Minibinder design against a Parabacteroides distasonis thioredoxin domain-containing protein

The starting design was a 70-residue helical minibinder that lay against the C-terminal region of its target, a thioredoxin domain-containing protein from Parabacteroides distasonis. All structures and outcomes here came from computed predictions, not measurements.

Target sequence: MTKILLGNRDAKEWITIISNPHCAPCAKLHLQIEKLLKEYKEEICIQIILTSFSKELEPSAMLLTSMYLLNNESDYLRFLSDWYAKGRHKKEDCYKRYRLNPNDKDMLANFQAQNEWVRRNTISSTPTVLTNGYLLPEEYELKDMSYLIN

Starting binder sequence: MEEEKRELFEELRREKENIVRSGKIEDYKEMYKKMRRLYSKAVSLGVLAELRSEIRELFRLILRNNGRVV

This is the structural model for those sequences.
């Protein structure tokens, strides 16, 4: 399973975000991810786990994973910003532009592994935010990670 | 200043002990508000650096109480 990791892989504080490429709250959360990385890049690691609850939308998760594999972190974050702002509303144009192969067996297997992980952990909504494996209480926001960071 | 810092330190410790002893948080919204108030007071008194460990520990207890997924 491909691990989408942003920030510092050696950091003590890990934030796991289960995200859906077509979910509006996930798009809003992406803005908070950018702010957090800008301020605490060396103190945190953010893992993104992509899922989809619709067969029709699965290629978008494959696209976002493939763009991670093909780009450095800075270019990937720029891609994600554009995706959540506009691209998610024009998915077919993005599929063509980036030449997504929806039948790529490695991407399909990776997506299935991610979905199985999500199902096994009883995660039924997106976005879901975990802090070192613990569910972030709904009253809290990503900016509250400052309580953990020196 | 020393009195206010000591009182803040003791309040942070009491909140942590209450969670450990009872094993639960009865009202997460009230705990969130209290956490923000304690943090803001530490900042305004200029003692955040001295209380950072206590604040971090309290937040970790809140996270653990909410439930482990992985």
């Amino acid at each position: 399973m491909t691990k989408i990791l942003l920030g510092n892989r050696d950091a003590k504080e890990w934030i796991t975000i289960i995200s859906n490429p077509h979910c509006a709250p996930c798009a809003k959360l992406h803005l908070q991810i950018e702010k957090l990385l800008k301020e605490y890049k060396e103190e945190i690691c953010i893992q993104i786990i992509l899922t989809s609850f619709s067969k029709e939308l699965e290629p978008s998760a494959m696209l976002l994973t493939s763009m991670y594999l093909l780009n450095n972190e800075s270019d990937y974050l720029r891609f994600l910003s554009d995706w959540y702002a506009k691209g998610r509303h024009k998915k077919e144009d993005c599929y063509k532009r980036y030449r997504l192969n929806p039948n790529d067996k490695d991407m399909l297997a990776n997506f299935q592994a991610q979905n199985e992980w999500v199902r096994r952990n009883t995660i039924s909504s997106t976005p879901t935010v975990l802090t070192n494996g613990y569910l972030l209480p709904e009253e809290y926001e990503l900016k509250d990670m400052s309580y953990l960071i020196n | 200043m020393e009195e206010e810092k000591r009182e803040l330190f003791e309040e942070l410790r009491r909140e942590k002990e209450n969670i450990v002893r009872s094993g639960k948080i009865e009202d997460y919204k009230e705990m969130y508000k209290k956490m923000r108030r304690l943090y803001s007071k530490a900042v305004s008194l200029g003692v955040l650096a001295e209380l950072r460990s206590e604040i971090r520990e309290l937040f970790r207890l809140i996270l653990r109480n909410n439930g482990r997924v992985v």

From the binder's second helix, Y28, Y32, M35 and Y39 covered target P137, E139, Y140 and Y147. In the third helix, F59 sat among target Y140, M145, Y147 and L148, while R52 and R56 hydrogen-bonded to the target's C-terminal end. The binder's tail ran alongside target G133 to L135, held by backbone hydrogen bonds. Below, residues belong to the binder unless marked as the target's.

1. The first mutant combined Y to F at position 28, R to G at 60, R to K at 68 and V to F at 70, and it was predicted to underperform the starting design by far. It had no reliable modelled placement. Originally, R60 formed a salt bridge with target E13, R68 hydrogen-bonded to target Y134, and V70 rested against target W117 and N121. Glycine cannot form that bridge and tends to destabilize helices, but no single mutation could be blamed.

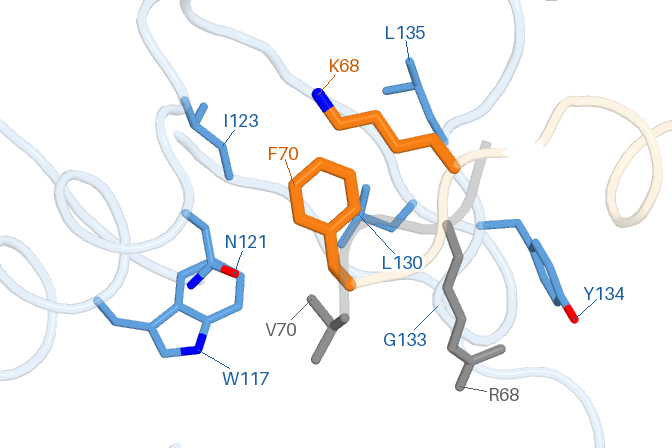
V to F at position 70 and R to K at 68 near target W117, N121 and Y134, with old side chains gray, new ones orange and target residues blue. These views use one predicted model apiece and draw its polar contacts as dashes; the text counts only contacts that most of the models share.

2. Y to I at position 28 was predicted to make the binder less potent than the running best, still the starting design. Isoleucine kept the contact with target P137, but N66 lost its hydrogen bond to the backbone of target L135. The shorter, branched side chain may have supported this edge of the interface less well.

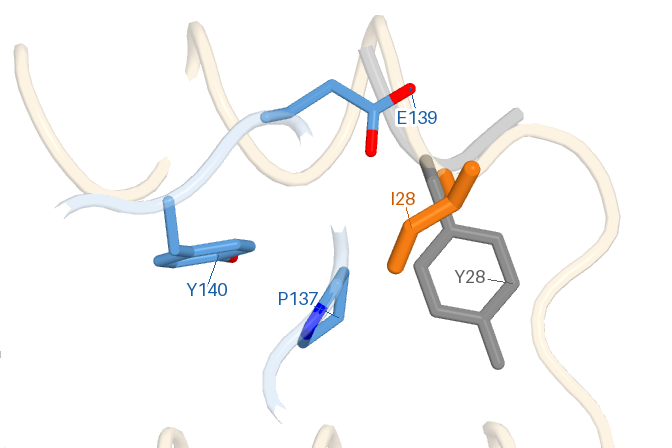
Y to I at position 28, with target P137, E139 and Y140.

3. Predicted binding after R to D at position 36 was better than that of the running best, and the mutation was kept. Both residues only grazed target Y147 from the second helix, so local contacts did not explain the gain. It may have been indirect: R56 gained hydrogen bonds to the backbone of target L148 and N150, and L63 reached target L148.

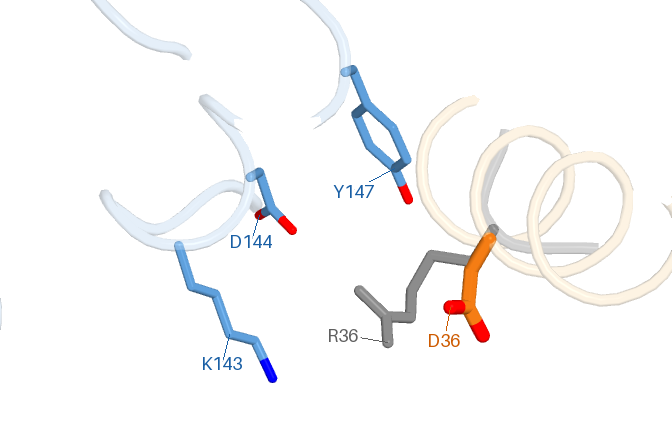
R to D at position 36, with target K143, D144 and Y147.

4. R to F at position 56 yielded a far looser binder in the prediction. The arginine had lain against target L148 while bonding to the backbone of target L148 and N150. A phenyl ring cannot donate those hydrogen bonds, which probably explains why no dependable complex emerged.

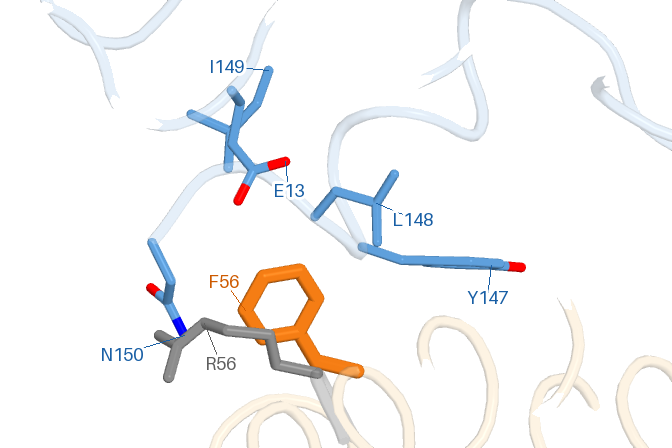
R to F at position 56, with target L148, I149 and N150.

5. For R to Q at position 52, the computed result was a gain in binding, and this mutant became the running best. Glutamine preserved arginine's contact with target N150, including the backbone hydrogen bond, and added a bond to the backbone of target Y147. A neutral amide evidently could serve at this third-helix position, suggesting that hydrogen bonding mattered more than charge.

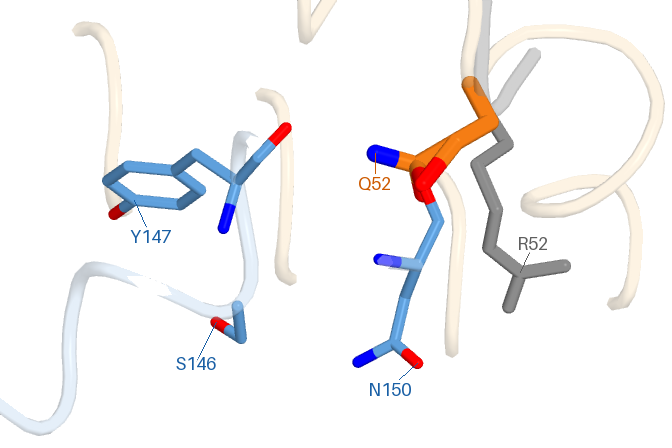
R to Q at position 52, with target S146, Y147 and N150.

6. With Y to R at position 28 in place, the binder was predicted to roughly match the running best, which was retained. The ring's contact with target P137 gave way to a salt bridge with target E139, while R68 lost its hydrogen bond to target Y134. The gains and losses may have cancelled.

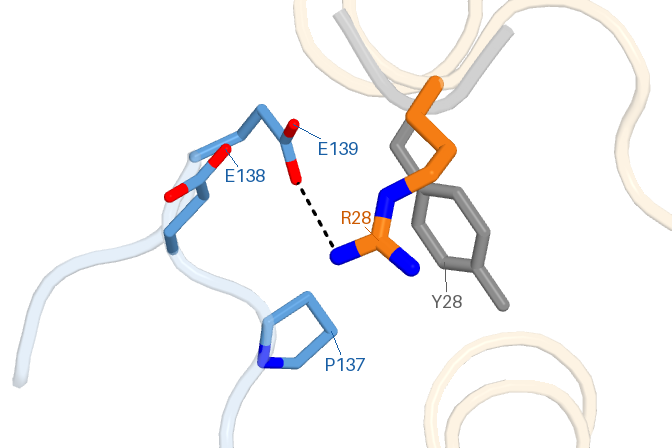
Y to R at position 28, with target P137, E138 and E139.

7. Y to H at position 32, F to M at 59, R to I at 64 and N to W at 66 together made the binder far less potent in the prediction. The mutant could not be placed with confidence. Y32 and F59 had both covered target Y140, R64 had leaned on target Y134, and N66 had bonded to the backbone of target L135. Disturbing the aromatic center and the tail together was plausibly too much, though the effects could not be separated.

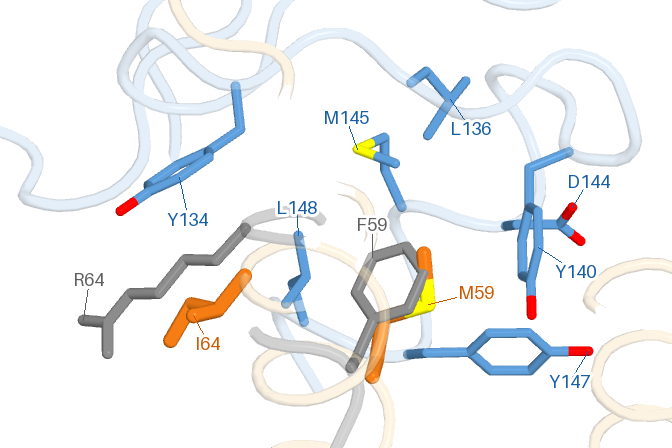
F to M at position 59 and R to I at 64, with target Y134, Y140, Y147 and L148.

8. Modelled binding after R to S at position 64 was far worse than that of the running best. Serine still touched target Y134, but neighboring L63 came away from target Y134 and L136, touching target L148 instead. A longer side chain may have been needed to seat the end of the third helix against the tyrosine ring.

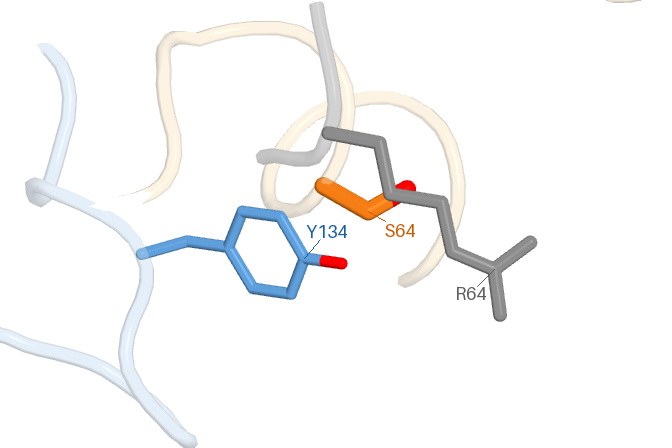
R to S at position 64, with target Y134.

9. K to H at position 29, Y to V at 39, Q to Y at 52 and V to Y at 70 yielded a binder predicted to be far looser. Position 29 still only brushed target E139, and the smaller V39 still met target Y147. Y52 bonded along the backbone of target S146, Y147, I149 and N150. Y70 reached target T16 but gave up valine's backbone bond with target G133, and R56 lost its bond to target L148. The added contacts evidently did not compensate, and no mutation was isolated.

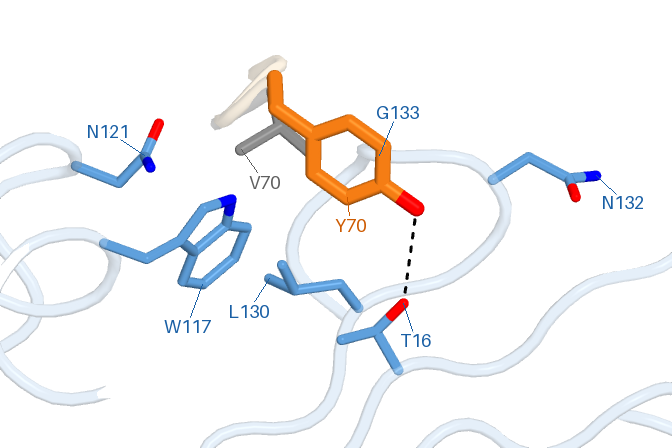
V to Y at position 70, with target T16, W117, L130 and G133.

10. For Y to K at position 32, the computed result was a loss in binding relative to the running best. Lysine kept the contacts with target E139 and Y140 and added a salt bridge with target D144, but D36 now sat close to that same acidic residue. This repulsion, or the loss of a broad ring against target Y140, may have outweighed the bridge.

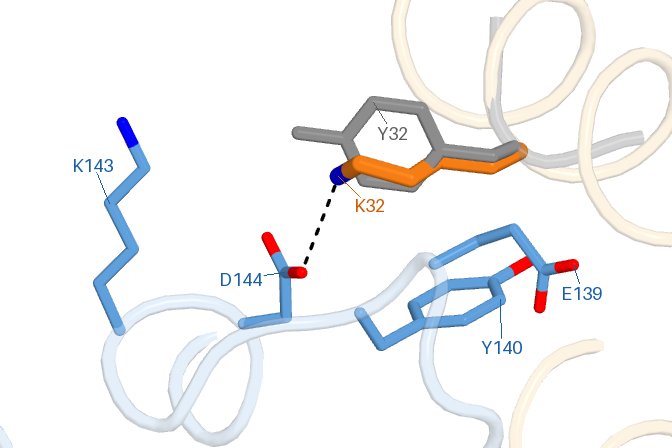
Y to K at position 32, with target E139, Y140 and D144.

11. With V to K at position 69 in place, the binder was predicted to fall far short of the running best. Valine had nestled against target I123 and L130 and paired its backbone with target G133. Lysine lost these interactions and lay against target G133 and Y134, while G67 lost its backbone bond with target L135. The hydrophobic patch probably rejected the charge, shifting the tail.

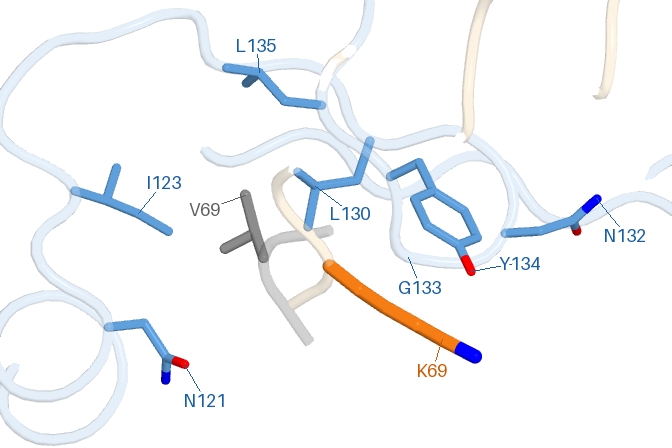
V to K at position 69, with target I123, L130, G133 and Y134.

12. Y to R at position 28, Q to R at 52, R to E at 64 and G to S at 67 together made the binder more potent in the prediction, and all were carried forward. R28 formed a salt bridge with target E139, and the restored R52 held target N150 without glutamine's bond to target Y147. E64 still leaned on target Y134, S67 kept the backbone bond with target L135, and R56 gained a bond to the backbone of target I149. Earlier, R28 alone had been neutral and Q52 had beaten R52, so credit could go only to the combination.

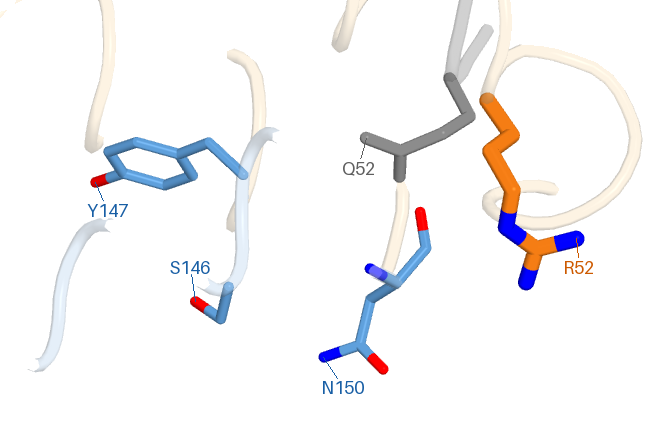
Q to R at position 52, with target S146, Y147 and N150.

13. Predicted binding after Y to I at position 32, I to D at 62, L to F at 63 and E to Q at 64 was far worse than that of the running best. No trustworthy arrangement was found. Y32 and I62 had covered target Y140, L63 had met target L148, and E64 had touched target Y134. Placing an acid in this largely hydrophobic area was one possible cause, but the other mutations may have contributed.

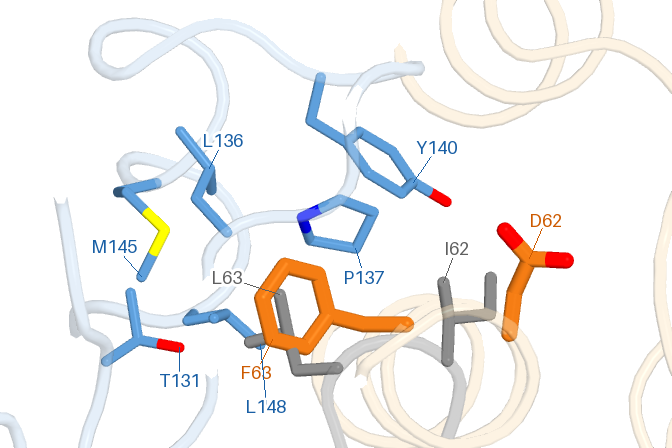
L to F at position 63 and I to D at 62, with target L136, Y140 and L148.

14. E to P at position 50 yielded a binder predicted to be about equivalent to the running best, and it was not kept. Neither residue made a lasting contact with the target. Proline often disrupts helices, but may have been tolerated this near the start of the third helix.

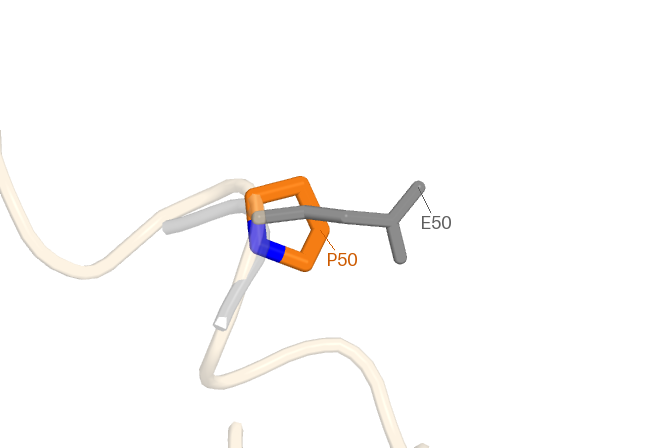
E to P at position 50, with no target residue close enough to be drawn.

15. For K to E at position 29, the computed result was near parity in binding, and the running best stayed. Lysine had only skimmed target E139, and glutamate made no persistent contact, so the charge here seemed to matter little. In the tail, V70 took over from V69 against target W117.

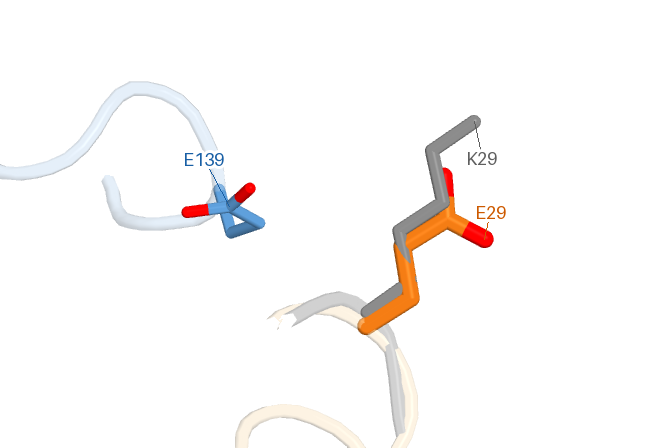
K to E at position 29, with target E139.

16. With R to N at position 28 in place, the binder was predicted to underperform the running best. The short, neutral asparagine hardly reached target E139 and lost the salt bridge, and R56 lost its bond to target I149. As with isoleucine earlier, the side chain may have been too short for this position.

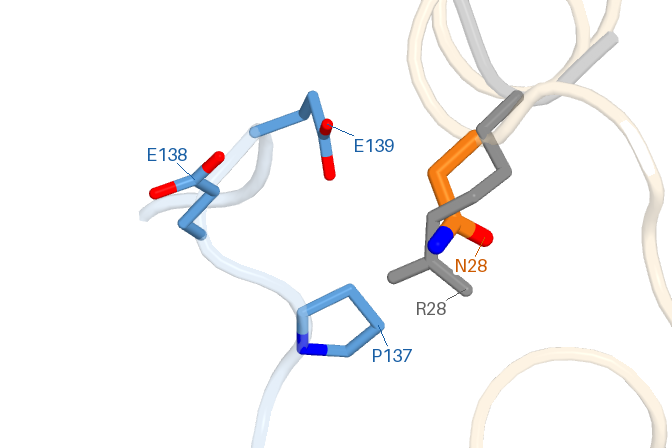
R to N at position 28, with target P137, E138 and E139.

The best design overall was mutant 12, predicted to bind far better than the start and modelled with a confident interface. It differed from the start by Y to R at position 28, R to D at 36, R to E at 64 and G to S at 67.

Final binder sequence: MEEEKRELFEELRREKENIVRSGKIEDRKEMYKKMDRLYSKAVSLGVLAELRSEIRELFRLILENNSRVV

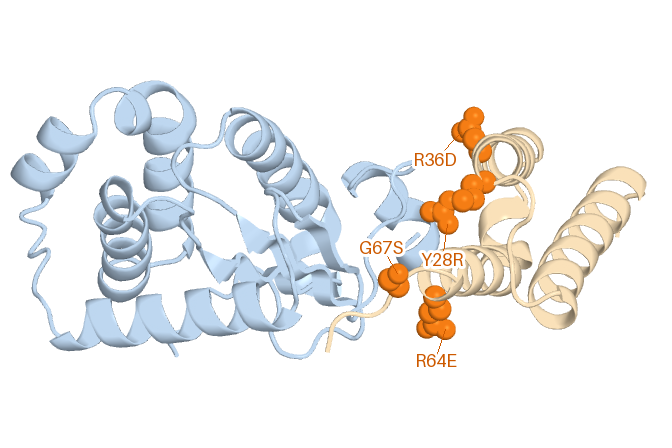
The final complex, with the target pale blue, the binder pale orange and side chains that differ from the start as orange spheres.

The predictions favored a hydrophobic center over target Y140, Y147 and L148, supplied by Y32, M35, Y39, F59, I62 and L63, although of these only Y32 was mutated alone. At the target's C-terminal end, they favored hydrogen-bond donors: arginine at 56, and arginine or glutamine at 52. The tail did best with its backbone paired to target G133 and L135, and with valine at 69 against the patch around target L130.

At the edges, the predictions favored a large side chain at 28, either arginine reaching target E139 or tyrosine covering target P137. They accepted arginine or glutamate at 64 against target Y134 and preferred aspartate to arginine at 36. R60 retained its salt bridge with target E13, while positions 29 and 50 tolerated the single mutations tried. The substitutions to avoid were lysine at 32 or 69, phenylalanine at 56, serine at 64, and isoleucine or asparagine at 28.